Student: How does a small helical binder grip a site where exposed aromatic and aliphatic side chains sit among charged ones? The target is a hydrocarbon binding protein from Liquorilactobacillus.

Target: MDVKLFHELLNNNEHTTLFGYALIRDALLPDLIGDNANILYWSGKKLAREFLLTTETDLPLFFKQANWGDLKKIKNDKKQQIFKLDGAIVTQRIKRTPKADFLLEAGFIAETIQNQRGFISETIIKDIDKRKNAVTFLNQLDPNDPIDPNLVPEQEPFHLTDTPQEESEKD

Starting binder: SKKEELKKEVQKEGQQLLENIKLFGIRLTPLRIKRILEFIYQKLKDKYDEDDIEEELKELEKILEEIRKQ

Predicted complex (target, then binder):
Amino acid sequence: MDVKLFHELLNNNEHTTLFGYALIRDALLPDLIGDNANILYWSGKKLAREFLLTTETDLPLFFKQANWGDLKKIKNDKKQQIFKLDGAIVTQRIKRTPKADFLLEAGFIAETIQNQRGFISETIIKDIDKRKNAVTFLNQLDPNDPIDPNLVPEQEPFHLTDTPQEESEKD
Amino acid sequence: SKKEELKKEVQKEGQQLLENIKLFGIRLTPLRIKRILEFIYQKLKDKYDEDDIEEELKELEKILEEIRKQ
């Protein structure tokens, strides 16, 4: 997939309707995958290899742009990170979809962190809080399992910021 | 019996995993195997005895470790 075609969609003020988003994410997609829900986790990892985010602050920005919600890192250490996801879309999904999944987001987080930190990384959904309408992810790194540099994605970074004046330090 | 139903469900989860491995080109790692087993455990814990689930997942873990070592 040529992800460069998605750049013009960033930071525009147009939006999809909640109805249109919900049709795809919470009706069509679950119907297509059936009881094989963990396919979304692997699909999230695949998406993160295509939309390669190289800076840690890009992850919350991507979530905002994709309308996946407001992602915040609430704990960070060498072997694990904890993320909290909330916001209007997360509230809507939890309220309208009793079995709302967040496996796509979990897989995207895991692969993004793996690519940034250089170690094998996986993410579990630790909690879906239906009173506060928030999701907690636990990302775990294996410091004894560095990724093979020959298997690092060759995809060009997907730039979320329109920063036309990032100058080379060699100038 | 419930134990036979559990065994069939774990076999189904294993089959879906093998299909996903092929579809996505998944390389197994120790952490990834742990996450896979945790996912299956969480899916089944409300329907079956937890000790019985752990017993069946030990058998699946052995299969996944053999695949990983290839």
């Amino acid at each position: 997939m040529d992800v460069k075609l998605f750049h013009e969609l960033l930071n525009n003020n147009e939006h999809t309707t909640l109805f249109g988003y919900a049709l795809i994410r919470d009706a069509l997609l679950p119907d297509l995958i059936g009881d094989n829900a963990n396919i979304l986790y692997w699909s999230g990892k695949k998406l993160a290899r295509e939309f390669l985010l190289t800076t840690e602050t890009d992850l919350p920005l991507f979530f905002k742009q994709a309308n996946w919600g407001d992602l915040k890192k609430i704990k960070n250490d060498k072997k694990q990170q904890i993320f909290k996801l909330d916001g209007a879309i997360v509230t809507q999904r939890i309220k309208r979809t009793p079995k709302a999944d967040f496996l796509l987001e979990a897989g995207f987080i895991a692969e993004t962190i793996q690519n940034q930190r250089g170690f094998i990384s996986e993410t579990i959904i630790k909690d879906i809080d239906k009173r506060k309408n928030a999701v907690t992810f636990l990302n775990q790194l294996d410091p004894n399992d560095p990724i093979d540099p020959n298997l690092v994605p060759e995809q060009e970074p997907f730039h979320l910021t329109d920063t036309p004046q990032e100058e080379s330090e060699k100038d | 019996s419930k134990k036979e139903e559990l065994k069939k469900e774990v076999q189904k989860e294993g089959q879906q995993l093998l299909e996903n491995i092929k579809l996505f080109g998944i390389r197994l790692t120790p952490l990834r195997i742990k996450r896979i087993l945790e996912f299956i455990y969480q899916k089944l814990k409300d329907k079956y005895d937890e000790d019985d689930i752990e017993e069946e997942l030990k058998e699946l873990e052995k299969i996944l470790e053999e695949i990983r070592k290839q």

Tutor: It has to cover greasy patches without stranding polar groups. Here, two helices and their connecting loop lie against the target. All the structures and binding effects we discuss are computed, not measured.

Student: I'm worried F24K with F39M might wreck binding. Should I be?

Tutor: Yes, predicted binding is far worse. Binder Phe24 lies against target Ile39, Trp42, Ser43 and Lys46. Lysine keeps only Ile39 of these, adding a backbone hydrogen bond to target Arg49. Binder Met39 trades target Leu103 for Tyr41. Replacing a ring with a positive charge near target Lys46 looks costly, though either change could contribute.

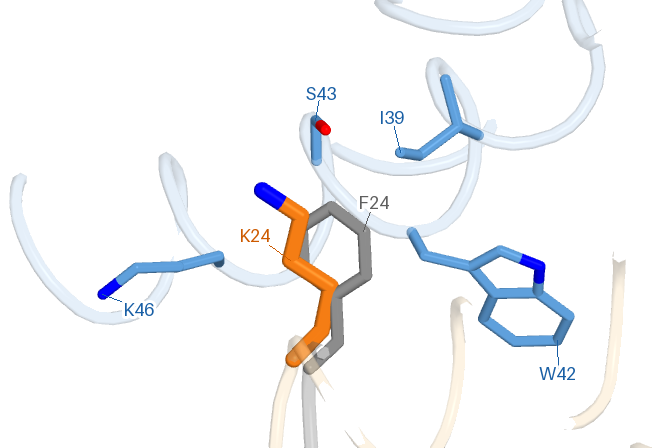
F24K beside target Ile39, Trp42, Ser43 and Lys46, with the old side chain gray, the new one orange and target residues blue. Here and below, any dashes link polar atoms that lie close in one sampled model; the discussion ignores those that don't recur across predictions.

Student: Quick check on I26W, L31R and R32Y: gain, loss or wash?

Tutor: A large predicted loss, with no reliable placement of the binder. Originally, binder Ile26 and Arg32 touch target Trp42, while binder Leu31 nestles among target Ile120, Glu122, Leu141 and their neighbours. Bulkier replacements may not fit, but I can't single one out.

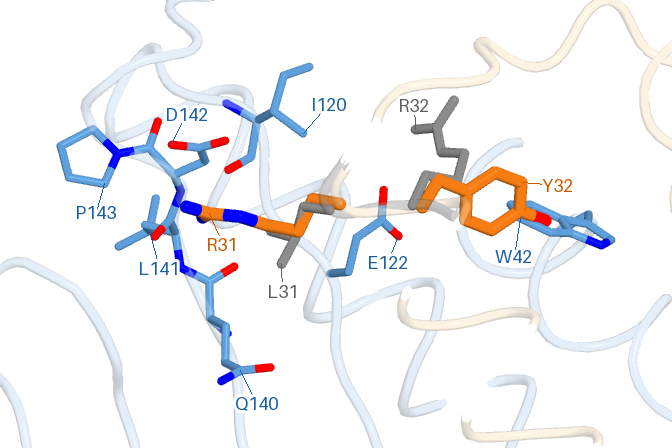
L31R and R32Y laid onto the earlier design's pose, near target Trp42, Ile120, Glu122 and Leu141.

Student: How does binding shift, if at all, with Q16M and R35E?

Tutor: Downward, in the prediction. Binder Met16 keeps glutamine's contact with target Asn36 and adds Asp35. Binder Arg35 hydrogen-bonds to target Asn38 and the Thr123 backbone, but glutamate only touches target Ile124. Losing those bonds and bringing an acid near target Glu122 may explain the decline.

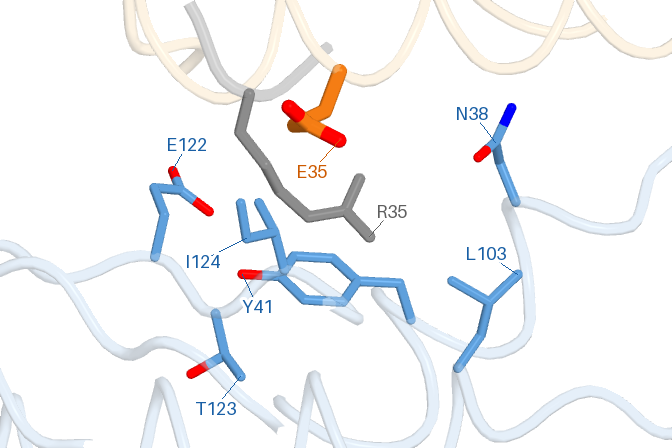
R35E near target Asn38, Tyr41, Glu122, Thr123 and Ile124.

Student: Should I worry about K12E?

Tutor: Yes, binding is predicted to worsen. Binder Lys12 forms a salt bridge with target Asp35, whereas glutamate finds no lasting partner. The reversal probably turns attraction into repulsion.

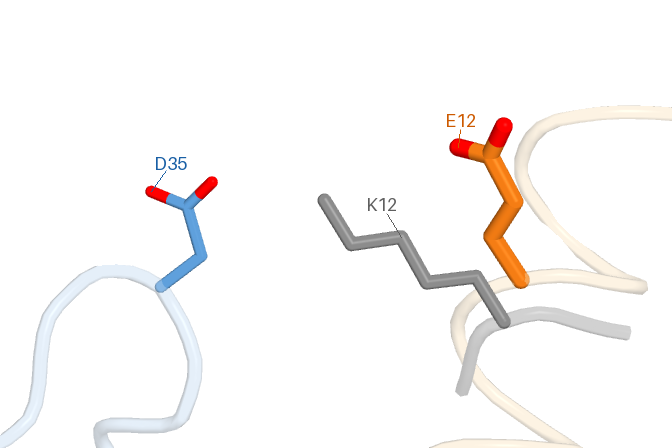
K12E beside target Asp35.

Student: Is R32F a gain, a loss or a wash?

Tutor: A predicted loss. Phenylalanine still touches target Trp42 and Glu122, and removes a positive charge near target Lys45. However, arginine's salt bridge to Glu122 goes, and binder Ile36 loses target Trp42. The rigid ring may disturb nearby packing.

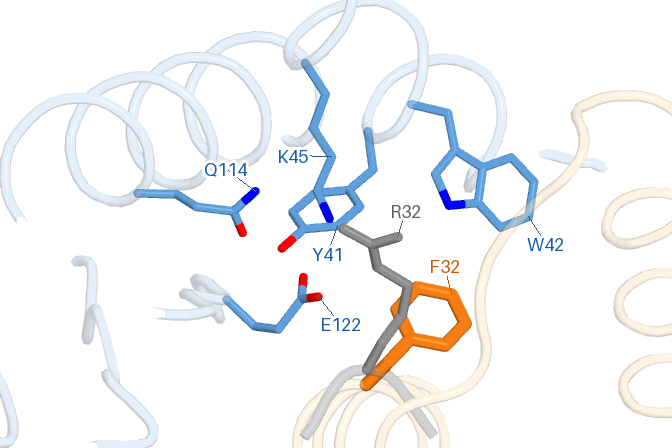
R32F among target Tyr41, Trp42, Lys45 and Glu122.

Student: Could you tell me how binding shifts with E38Y?

Tutor: Upward, by prediction, making this mutant the best design so far. Binder Glu38 has no steady partner, but tyrosine rests on target Ile124. Covering that hydrophobic strand residue seems to outweigh binder Leu31 losing touch with target Ile120.

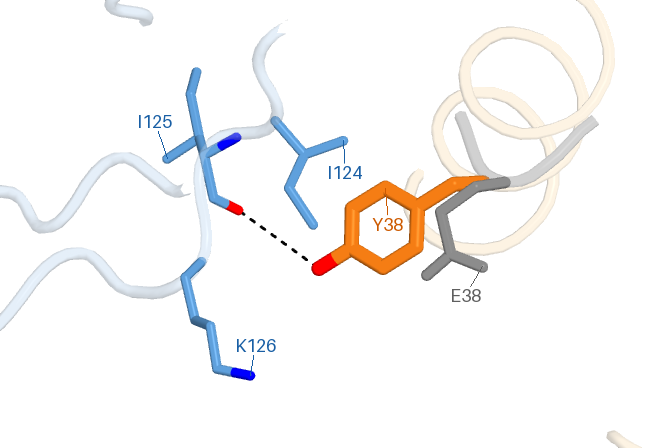
E38Y near target Ile124, Ile125 and Lys126.

Student: Might adding R35Y wreck binding?

Tutor: It is predicted to weaken it, so the best design so far keeps arginine. Tyrosine lies along target Glu122, Thr123 and Ile124, but gives up the contact with target Tyr41 and the hydrogen bonds to target Asn38 and Thr123. In these surroundings, the ring apparently doesn't repay those losses.

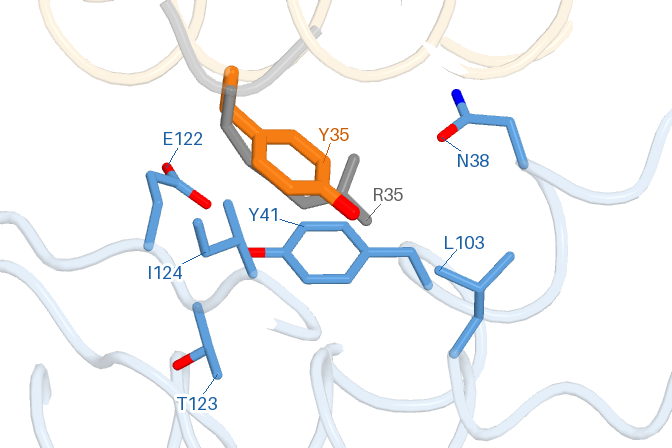
R35Y near target Asn38, Tyr41, Glu122, Thr123 and Ile124.

Student: Gain, loss or wash for K12N, N20W and I26M?

Tutor: A large predicted loss. Binder Asn12 loses the salt bridge to target Asp35. Binder Trp20 touches target Ile39, abandoning asparagine's hydrogen bond to target Asn36 and its contact with Trp42. Binder Met26 keeps target Trp42 and adds Lys45. The lost polar links are plausible culprits.

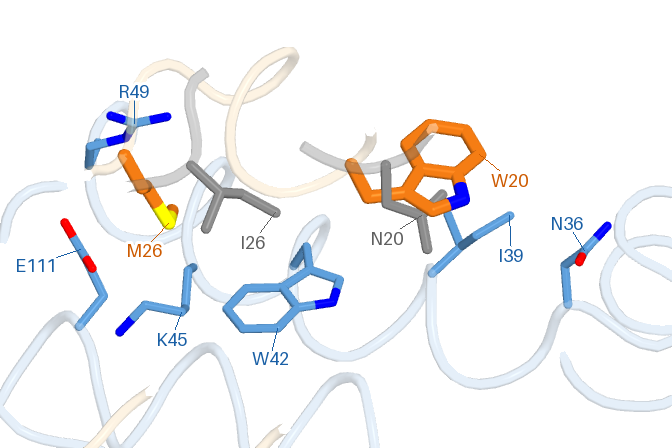
N20W and I26M near target Asn36, Ile39, Trp42 and Lys45.

Student: Which way does binding move with R27H and K43D?

Tutor: Downward, in the model. Binder Arg27 pairs with target Asp145, and binder Lys43 hydrogen-bonds to the backbone of target Asp35. Neither replacement holds a contact, suggesting that long, positive side chains suit these acidic spots.

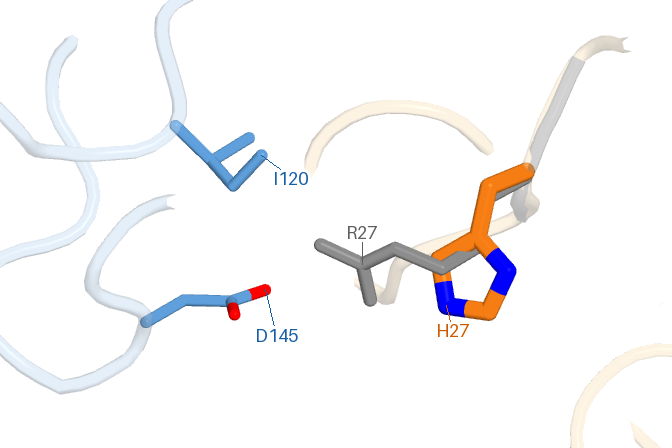
R27H near target Ile120 and Asp145.

Student: I'm uneasy about F24W with R35I. Should I be?

Tutor: Yes, predicted binding falls sharply. Binder Trp24 touches target Ile39 and Trp42, just as phenylalanine does. Binder Ile35 keeps target Tyr41, Glu122 and Ile124 but cannot supply arginine's hydrogen bonds. That may matter, though the contacts don't fully explain so large a drop.

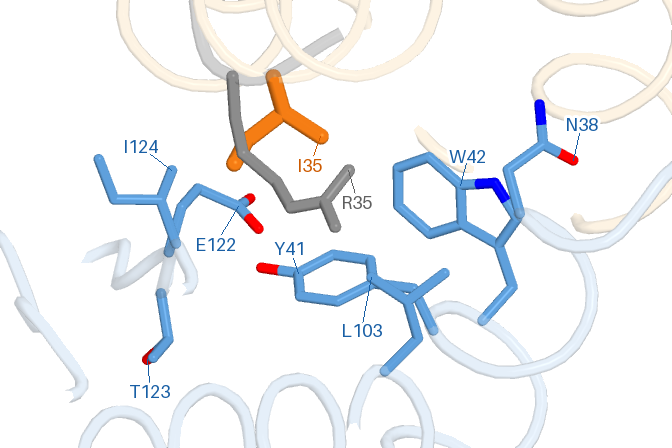
R35I among target Asn38, Tyr41, Glu122, Thr123 and Ile124.

Student: N20L with R32K: gain, loss or wash?

Tutor: A predicted loss. Binder Lys32 reproduces arginine's contacts, including the salt bridge to target Glu122. Binder Leu20 keeps target Trp42 and adds Ile39, but loses the hydrogen bond to target Asn36, which makes it the likelier cause.

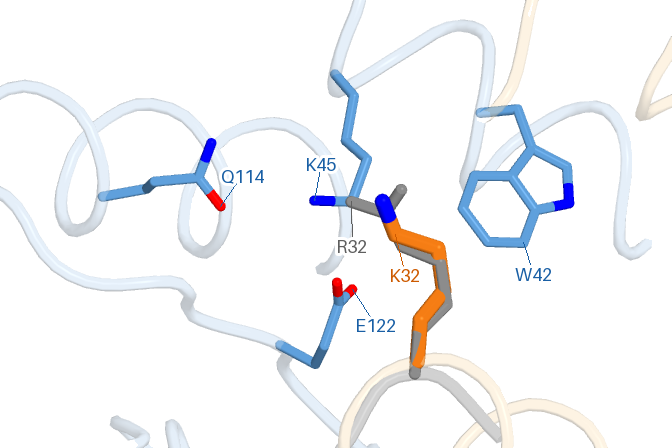
R32K near target Trp42, Lys45 and Glu122.

Student: How does binding respond to F24M, L31F and R32N?

Tutor: It shifts far downward in the prediction, and the binder's position becomes uncertain. These changes disturb binder Phe24 on the target helix, Leu31 against the target strands and Arg32 between them. Reshaping all three may leave too little anchorage.

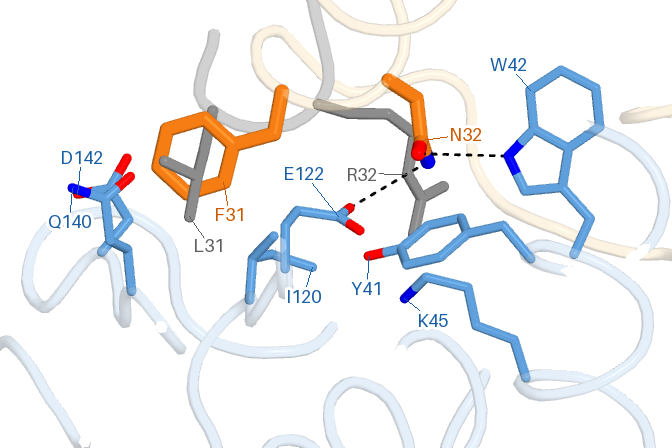
L31F and R32N near target Trp42, Ile120, Glu122 and Gln140.

Student: Should I fear for binding with L17N and R32A?

Tutor: No, it is predicted to improve, and both changes enter the best design so far. Binder Leu17 has no stable contact, whereas asparagine hydrogen-bonds to target Asn38 and Trp42. Binder Ala32 only grazes target Trp42 and Glu122, shedding both the salt bridge and the like charge near target Lys45. Binder Ile21 now reaches Trp42, although binder Arg35 loses its bond to Asn38. New hydrogen bonds, extra room or both could be responsible.

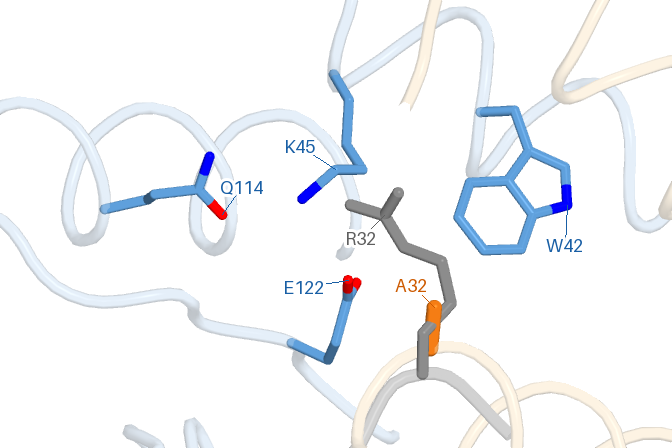
R32A near target Trp42, Lys45 and Glu122.

Student: And Q16R: gain, loss or wash?

Tutor: A predicted wash, so binder Gln16 stays. It already hydrogen-bonds to target Asp35 and touches Asn36. Arginine keeps Asn36, bonds to the Asp35 backbone and adds a salt bridge. Perhaps that adds little because binder Lys12 already pairs with the same acid.

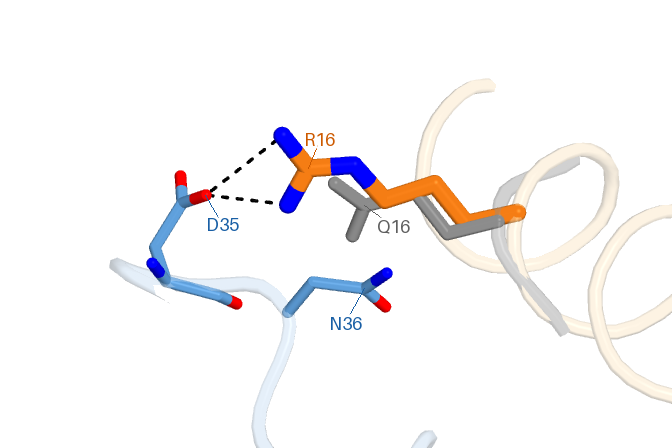
Q16R beside target Asp35 and Asn36.

Student: How does binding shift with I21M, R35Y and F39A?

Tutor: Upward, by prediction, and all three are kept. Binder Met21 retains isoleucine's contact with target Trp42. Binder Tyr35 gives up the bond to target Thr123 but lies against target Tyr41, Trp42, Glu122 and Ile124. Binder Ala39 lets go of target Asn38, which binder Asn17 now touches without a hydrogen bond.

R35Y alone is unfavorable in the earlier background, where it misses both target aromatics. Alanines at binder positions 32 and 39 may make room for the ring, though no mutant isolates that effect.

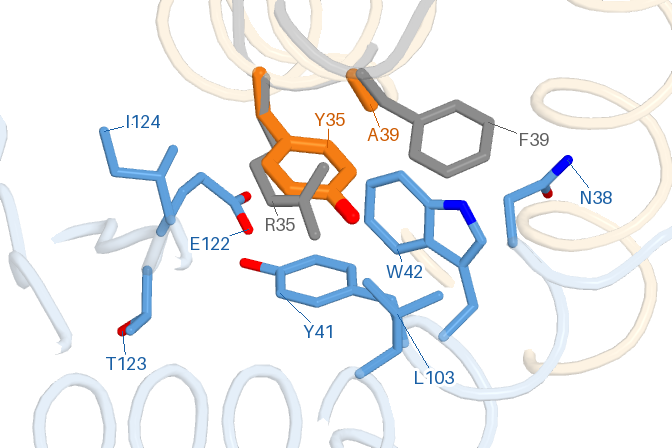
R35Y and F39A near target Asn38, Tyr41, Trp42, Glu122 and Ile124.

Student: Which design comes out best overall?

Tutor: That one, carrying L17N, I21M, R32A, R35Y, E38Y and F39A. It is predicted to bind far better than the start, with a confidently modelled interface.

Final binder: SKKEELKKEVQKEGQQNLENMKLFGIRLTPLAIKYILYAIYQKLKDKYDEDDIEEELKELEKILEEIRKQ

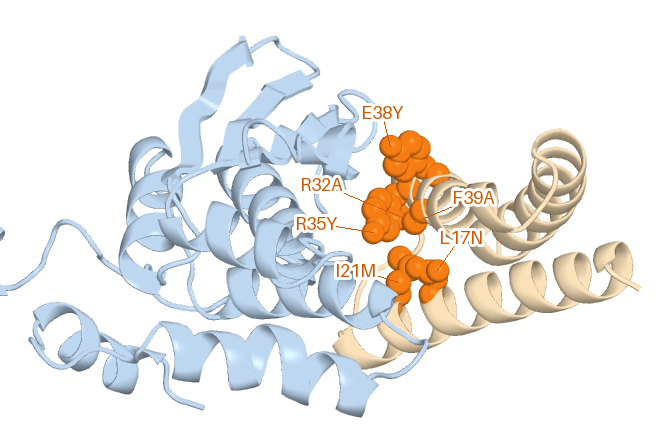
The whole final complex, with the target pale blue, the binder pale orange and side chains that differ from the start as orange spheres.

Student: So what does this target want from a binder?

Tutor: The predictions favor surrounding target Trp42 with hydrophobic side chains: binder Met21, Phe24, Ile26, Tyr35 and Ile36. On the target strands, they favor binder Leu31 near Ile120 and Leu141, and binder Tyr38 over Ile124.

They also favor well-placed polar groups. Binder Asn17 hydrogen-bonds to target Trp42, and binder Asn20 to target Asn36 and Asn38. Binder Lys12 and Lys43 meet target Asp35, while binder Arg27 meets target Asp145. Binder position 16 accepts glutamine or arginine.

The predictions argue against acids at binder positions 12, 35 and 43, hydrophobic replacements for Asn20, and replacing Phe24 or Leu31, though most of that evidence comes from combined changes. They also disfavor phenylalanine at binder position 32, and support tyrosine at 35 only in the design with small side chains at 32 and 39.